# Mutating a minibinder against a cupin domain-containing protein

The target is a cupin domain-containing protein from a Planctomycetota bacterium, or possibly one domain of it: MSSIDPQYQVLVRAPGDSGTSHALGPYRLEPLISRAEQGATTAWRVRIEAGVRTPVSYHARSEELYLVTSGGGRTWLNSVEHPLVPGVFLRLPPGTTHSFEAGPGGLEMLDIHAPGCWPDHDTFFVGGTIP

The starting design is a 90-residue minibinder: GEGAVSPLHLAKPIVEDFHEYKRELKEYEKQYEEAKKIAPEDDPERQRLKTEVRLYKLDVEIDKQILRARPEDYENDPELKREAEDVIAQ

Here is the predicted structure of the unmutated complex.
Amino acid sequence: MSSIDPQYQVLVRAPGDSGTSHALGPYRLEPLISRAEQGATTAWRVRIEAGVRTPVSYHARSEELYLVTSGGGRTWLNSVEHPLVPGVFLRLPPGTTHSFEAGPGGLEMLDIHAPGCWPDHDTFFVGGTIP
Amino acid sequence: GEGAVSPLHLAKPIVEDFHEYKRELKEYEKQYEEAKKIAPEDDPERQRLKTEVRLYKLDVEIDKQILRARPEDYENDPELKREAEDVIAQ
């Protein structure tokens, strides 16, 4: 049984191997770890189309890590603006409100939650207009 | 204020999510036990149900551990404190 338990298997995932991206509003979320494969964390390739702004959201229990991998833009973390270029790393403790605006080249990021988070679980949206 | 969510806001959704996760876990456990009776171990639906049971069990335990570890999220709200302590005791 343990030899077929995917949460215990080494995972190597090439670009696009996880299947189709899923939409969460303006976010395009490609899971890098499937639900069956999930251990302690979840991981996503996140894409936001050029010029698009996201709503403001936060997680109640999970710490969230972002690494900008391509493109750029801006983020507001607890309403404080930070520029984004490839290589920028963000660590968001639980309760950090966050939103993004993709620049002209779009924005792509690696996104990790610890503990793992799925969009319909520990994700809460703050109403109103993105700053 | 500054856009950060206060500690009281964090504990309430965790308590609410715990109760939802417990309900979902009971339903998935029922479905998984039925699937085990009629499907082989490698059956895709049986495996999906096995995954859901595992992950909802993890969610339930994580919520308990977070509430235990972060008493500042509820310690100054007597009603929320009681709710959080009830969760922790389960």

The target site consists mostly of loops, which carry Asp5, Gln38, Tyr58, Ala60, Arg61, Gly95, Thr97, His121, Asp122 and Phe124, while helices supply Gln7, Arg35 and Ala36. The binder meets it with an N-terminal loop and two helices. All structures and binding effects described here are computed predictions rather than laboratory measurements. Each mutant is made from and compared with the reference, meaning the best design so far.

## A4I and E52Y

Q: What do A4I in the binder's N-terminal loop and E52Y in helix 2 do?

A: The modelled interaction gets much weaker. Tyr52 still lies against target Arg35 but lacks the charge for glutamate's salt bridge, a likely cost. Ile4 also loses alanine's faint contacts, so either mutation could contribute.

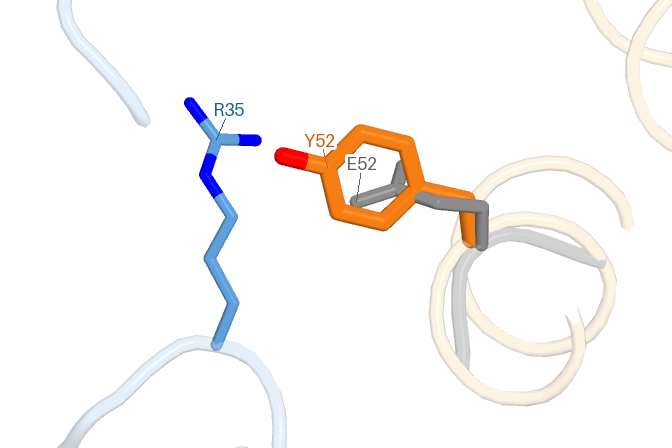
E52Y beside target Arg35, with the old side chain gray, the new one orange and the target blue. Here and below, any dashes link polar atoms that lie close in one sampled model; the text counts only contacts that most of the models share.

## E41K and L55F

Q: How does the binder fare with E41K in a loop and L55F in helix 2?

A: Its modelled interaction weakens. Lys41 gives up the contact with target Met1, and Phe55 trades target Gln38 for Trp118 and His121. Binder Lys50 also loses its salt bridge to target Asp5, suggesting that the ring unsettles helix 2.

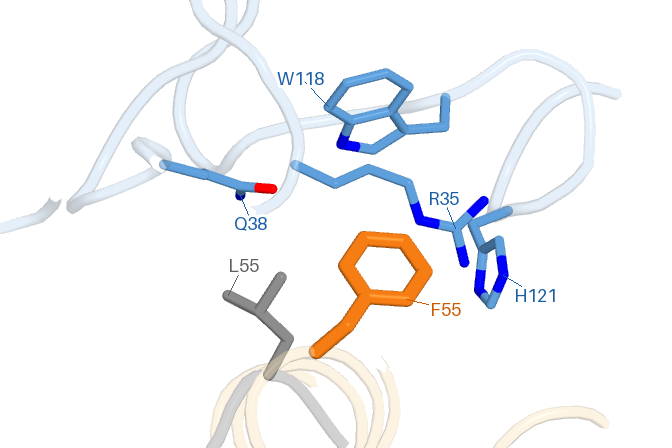
L55F with target Arg35, Gln38, Trp118 and His121.

## T51G and L55F

Q: What if L55F comes with T51G, one turn away in helix 2?

A: Again the modelled interaction is weaker. Glycine has no side chain to replace threonine against target Arg35 and Ala36. Phe55 reaches target Trp118 and His121 as before, but the new contacts apparently do not repay the losses.

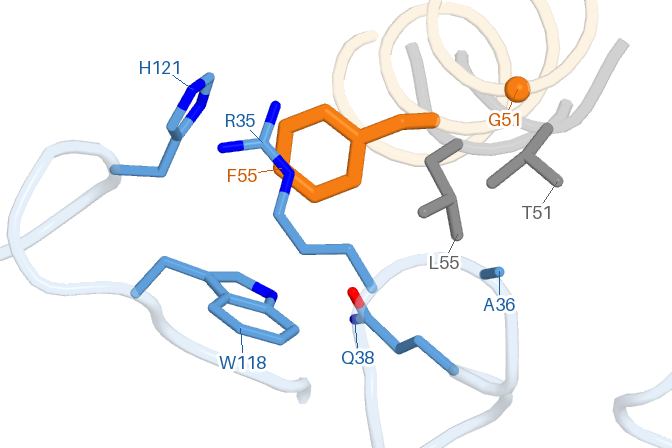
L55F and T51G with target Arg35, Ala36, Gln38, Trp118 and His121.

## K50R and E52L

Q: What follows from K50R and E52L, both in helix 2?

A: The result is a far weaker modelled interaction. Arg50 preserves the salt bridge to target Asp5, whereas Leu52 loses hold of target Arg35 altogether. Removing the acid is therefore the likelier cause.

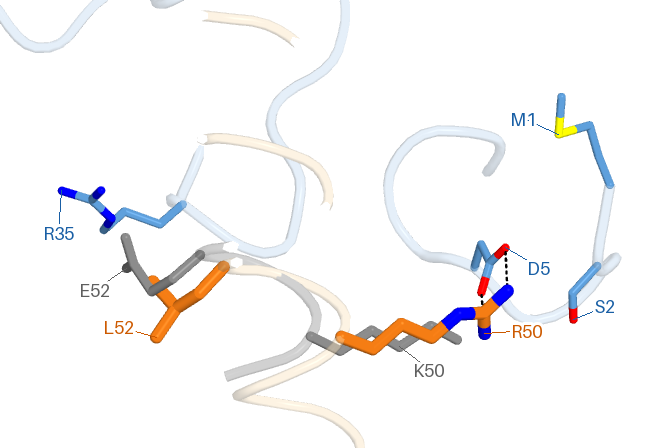
K50R and E52L near target Asp5 and Arg35.

## L8E, D17M and E20Y

Q: What happens when helix 1 takes L8E, D17M and E20Y?

A: The modelled interaction gets stronger, and this mutant becomes the reference. Binder Asp17 sits near target Asp122, a like charge; neutral Met17 instead nestles against target Arg61, Asp122 and Phe124. Tyr20 reaches target His121, where glutamate has no lasting contact, and position 8 stays off the interface. Relief of repulsion and added packing may both help, though neither is tested alone.

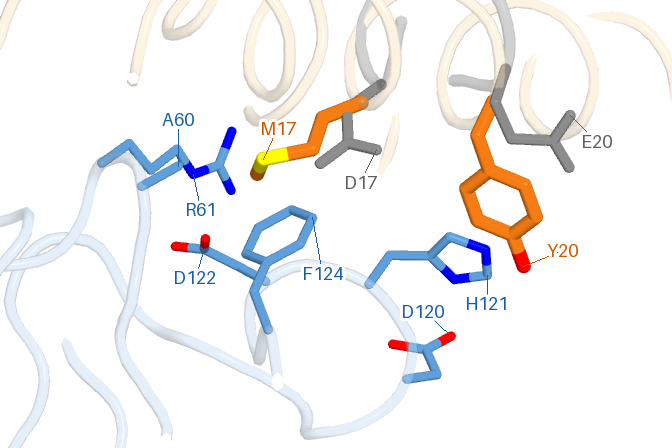
D17M and E20Y with target Arg61, His121, Asp122 and Phe124.

## E2Y, V5I and D59S

Q: How do E2Y and V5I in the N-terminal loop combine with D59S in helix 2?

A: The modelled interaction is essentially unchanged, so the reference stays. Tyr2 adds packing against target Val56, Thr97 and Val126, and Ile5 also reaches Thr97. Ser59 gives up the salt bridge to target Arg61. Gains and losses may cancel, or each may be small.

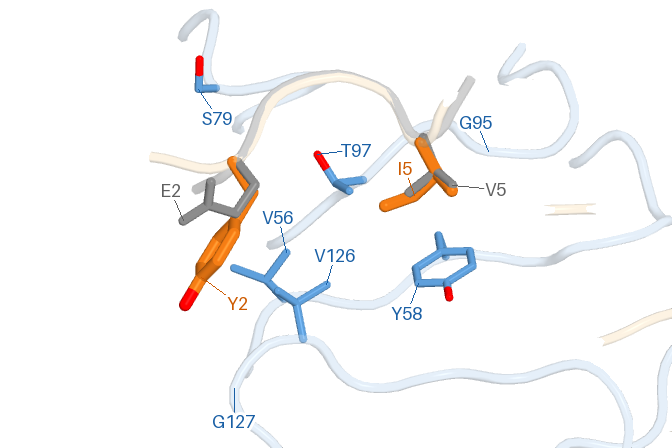
E2Y and V5I with target Val56, Tyr58, Ser79, Gly95, Thr97 and Val126.

## Y21Q, K50H and T51W

Q: What about Y21Q in helix 1, with K50H and T51W in helix 2?

A: Together they weaken the modelled interaction greatly. Gln21 loses the ring contact with target His121, His50 loses the salt bridge to target Asp5, and bulky Trp51 keeps target Ala36 but not Arg35. Any of these could matter.

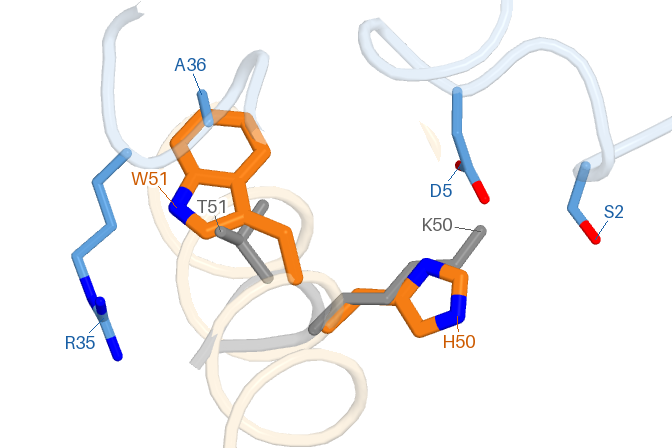
T51W and K50H with target Ser2, Asp5, Arg35 and Ala36.

## Y20H, E52W and D59W

Q: Where do Y20H in helix 1 and E52W and D59W in helix 2 lead?

A: They lead to a much weaker modelled interaction. Trp52 and Trp59 rest against target Arg35 and Arg61 respectively, but both salt bridges disappear, and His20 lets go of target His121. Aromatic bulk seems a poor substitute for acids facing these arginines.

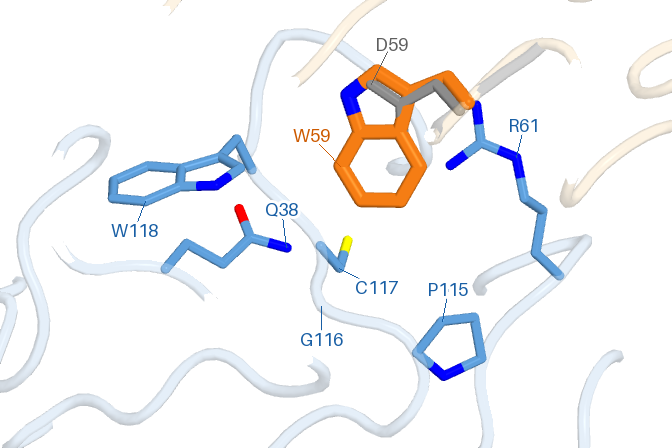
D59W near target Arg61, Pro115 and Gly116.

## A4I, R54F and D63Y

Q: What is the effect of A4I in the N-terminal loop with R54F and D63Y in helix 2?

A: The modelled interaction weakens sharply. Phe54 still meets target Gln7 but cannot reproduce arginine's hydrogen bonds to the target backbone at Ala36 and Gln38. Tyr63 exchanges a salt bridge with target Arg61 for a hydrogen bond and packing, while Ile4 loses a backbone hydrogen bond to target Asn78. These polar losses probably add up.

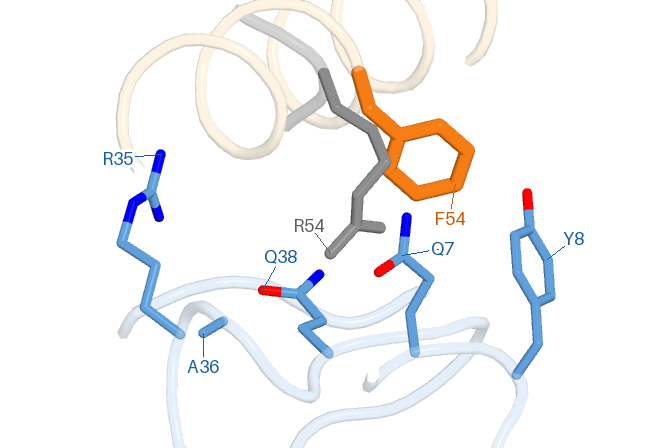
R54F with target Gln7, Ala36 and Gln38.

## V5A and L55M

Q: How does the binder respond to V5A in its N-terminal loop and L55M in helix 2?

A: Its modelled interaction becomes far weaker. Ala5 keeps valine's target partners, Tyr58 and Gly95, and Met55 keeps leucine's, Arg35 and Gln38. A backbone hydrogen bond between binder Asp59 and target Arg61 disappears, but the contacts do not explain so large a drop.

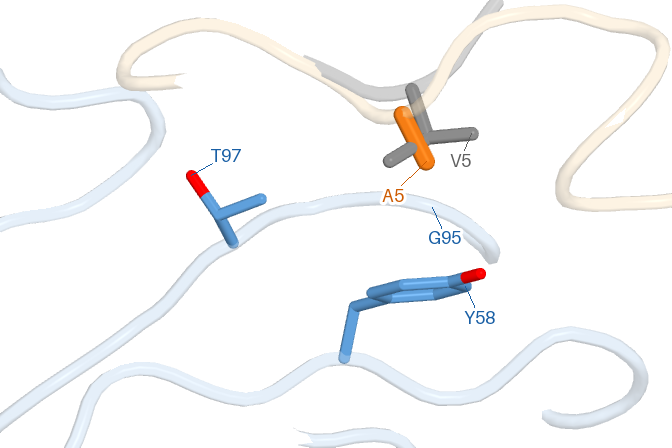
V5A with target Tyr58, Gly95 and Thr97.

## Y21F, D42E and R54Y

Q: What comes of Y21F in helix 1, D42E in a loop and R54Y in helix 2?

A: This mutant has a much weaker modelled interaction. Phe21 retains target His121, and position 42 remains off the interface. Tyr54, like phenylalanine earlier, loses the hydrogen bonds to target Ala36 and Gln38, pointing to a need for arginine's long reach and hydrogen bond donors.

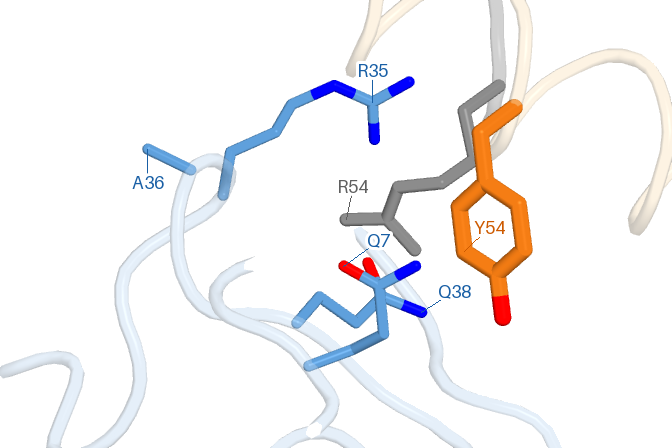
R54Y with target Gln7, Arg35, Ala36 and Gln38.

## A4E and L55F

Q: What if the loop mutation A4E accompanies L55F in helix 2?

A: The modelled interaction gets far weaker. Phe55 adds target Trp118 to leucine's contacts, but Glu4 loses the backbone hydrogen bond to target Asn78, and binder Val5 loses its own to target Gly95. A loosened N-terminal loop may contribute.

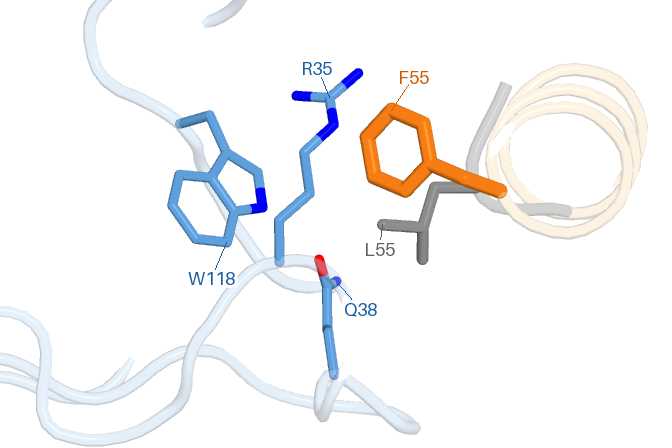
L55F with target Arg35, Gln38 and Trp118.

## D42F and E52R

Q: How do D42F in a loop and E52R in helix 2 play out?

A: They leave the modelled interaction much weaker. Position 42 has no lasting target contact before or after. Arg52 puts a positive charge beside target Arg35, probably turning attraction into repulsion, and binder Leu10 and Tyr20 also shed contacts.

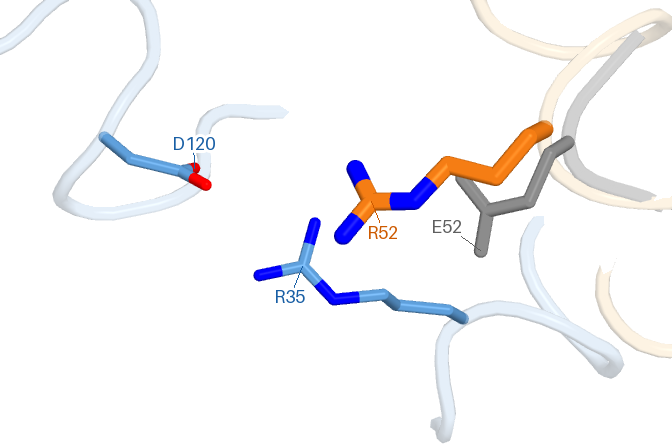
E52R with target Arg35 and Asp120.

## E2T and P13L

Q: What do E2T in the N-terminal loop and P13L in helix 1 do?

A: They strengthen the modelled interaction, and both pass into the new reference. Thr2 keeps the backbone hydrogen bonds with target Ser79 and Thr97. Where proline meets only target Phe124, Leu13 also covers Tyr58 and Ala60, and binder His9 gains a hydrogen bond to that tyrosine. Broader packing and a helix freed of proline are plausible reasons, although the mutations are not tested separately.

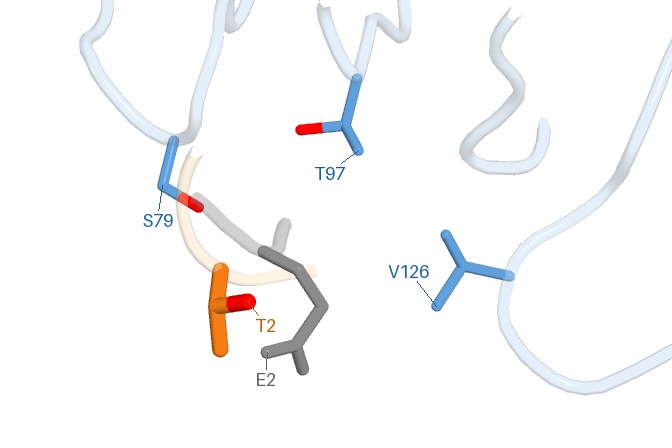
E2T with target Ser79, Thr97 and Val126.

## V5N, M17R and D59Y

Q: What happens with V5N in the N-terminal loop, M17R in helix 1 and D59Y in helix 2?

A: The modelled interaction is far weaker, and the binder cannot be placed reliably, so its new contacts are unknown. In the reference, Val5 touches target Tyr58 and Gly95, while Met17 and Asp59 both meet target Arg61. Adding a positive charge near that arginine while removing an acid could be costly.

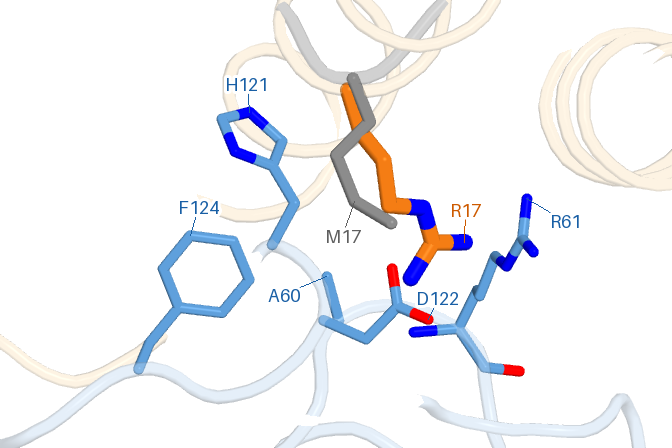
M17R laid onto the reference's pose, with target Arg61, Asp122 and Phe124.

## L13N and L58I

Q: How does the binder fare with L13N in helix 1 and L58I in helix 2?

A: The modelled interaction holds about level, and the reference is kept. Asn13 covers the same target residues as leucine and adds a hydrogen bond to target Tyr58, so this position apparently need not be hydrophobic. Binder Leu58 only grazes target Gly39, leaving isoleucine little to lose.

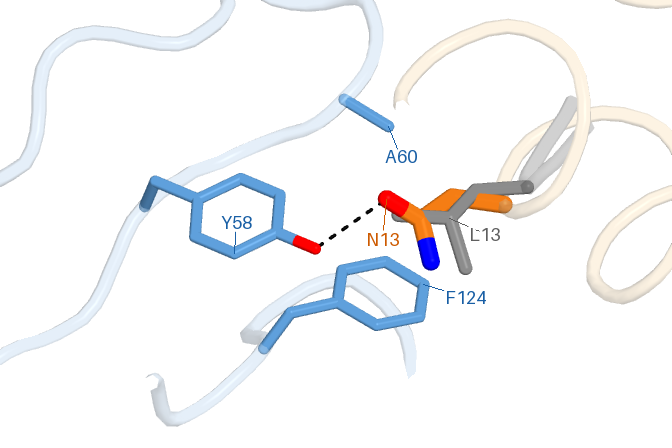
L13N with target Tyr58, Ala60 and Phe124.

## G1E and D59H

Q: What follows from G1E at the N-terminus and D59H in helix 2?

A: A much weaker modelled interaction results, with no trustworthy placement of the binder. In the reference, Gly1 merely brushes target Ser79, whereas Asp59 forms a salt bridge with target Arg61. Since a mutant carrying Ser59 holds level, histidine's bulk may matter as well as the lost charge.

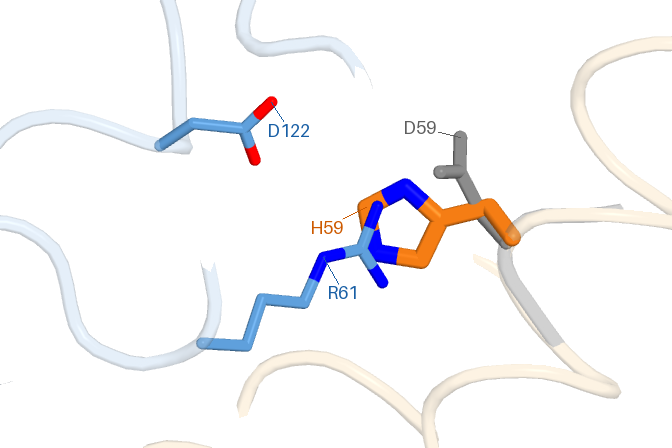
D59H laid onto the reference's pose, with target Arg61 and Asp122.

## L55F and Y56L

Q: What is the effect of the adjacent helix 2 mutations L55F and Y56L?

A: The modelled interaction weakens greatly. Phe55 keeps target Arg35 and Gln38, and Leu56 loses only a glancing contact with that arginine. Nearby, however, binder Thr51 loses its packing and binder Arg54 its hydrogen bond to target Ala36, suggesting that this stretch of helix sits less well.

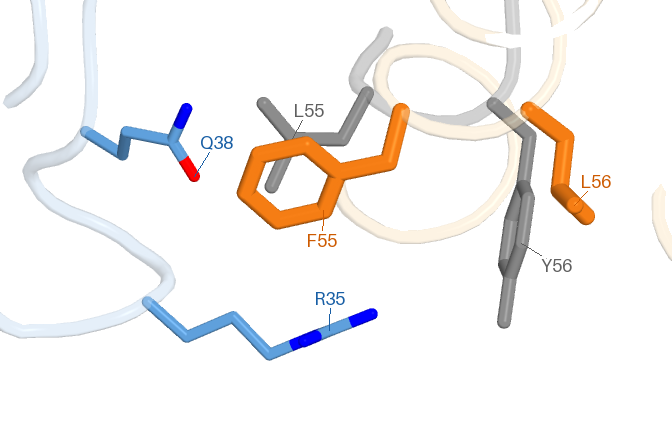
L55F and Y56L with target Arg35 and Gln38.

## The design with E2T, L8E, P13L, D17M and E20Y

The best design overall has a far stronger modelled interaction than the start: GTGAVSPEHLAKLIVEMFHYYKRELKEYEKQYEEAKKIAPEDDPERQRLKTEVRLYKLDVEIDKQILRARPEDYENDPELKREAEDVIAQ

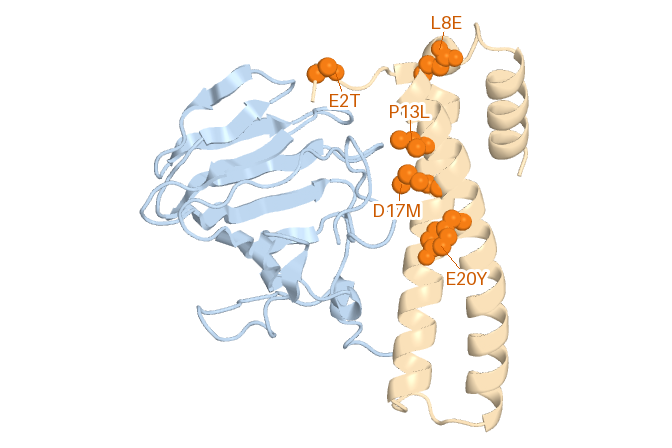
The final complex, with the target pale blue, the binder pale orange and side chains that differ from the start as orange spheres.

## What this target wants

In the binder's N-terminal loop, the predictions favor keeping backbone hydrogen bonds to target Asn78, Ser79, Gly95 and Thr97, with valine or perhaps isoleucine at position 5. Along helix 1, they favor nonpolar Leu10, Ile14 and Met17 over the target surface around Tyr58, Ala60, Arg61 and Phe124, with leucine or asparagine at 13. Binder Tyr20 meets target His121, and binder Tyr21 hydrogen bonds to target Asp122.

Along helix 2, they favor matching charges: Lys50 facing target Asp5, Glu52 facing target Arg35, and Asp59 and Asp63 facing target Arg61. Binder Arg54 donates hydrogen bonds to the target backbone, while Thr51, Leu55, Ile62 and Ile66 provide compact packing.

Because the mutations come in groups, lessons about single positions remain inferences. With that caution, the predictions favor avoiding a charge at binder position 17, any replacement of Glu52, and aromatic rings at 54, 55 or 59, even where a ring reaches more of the target.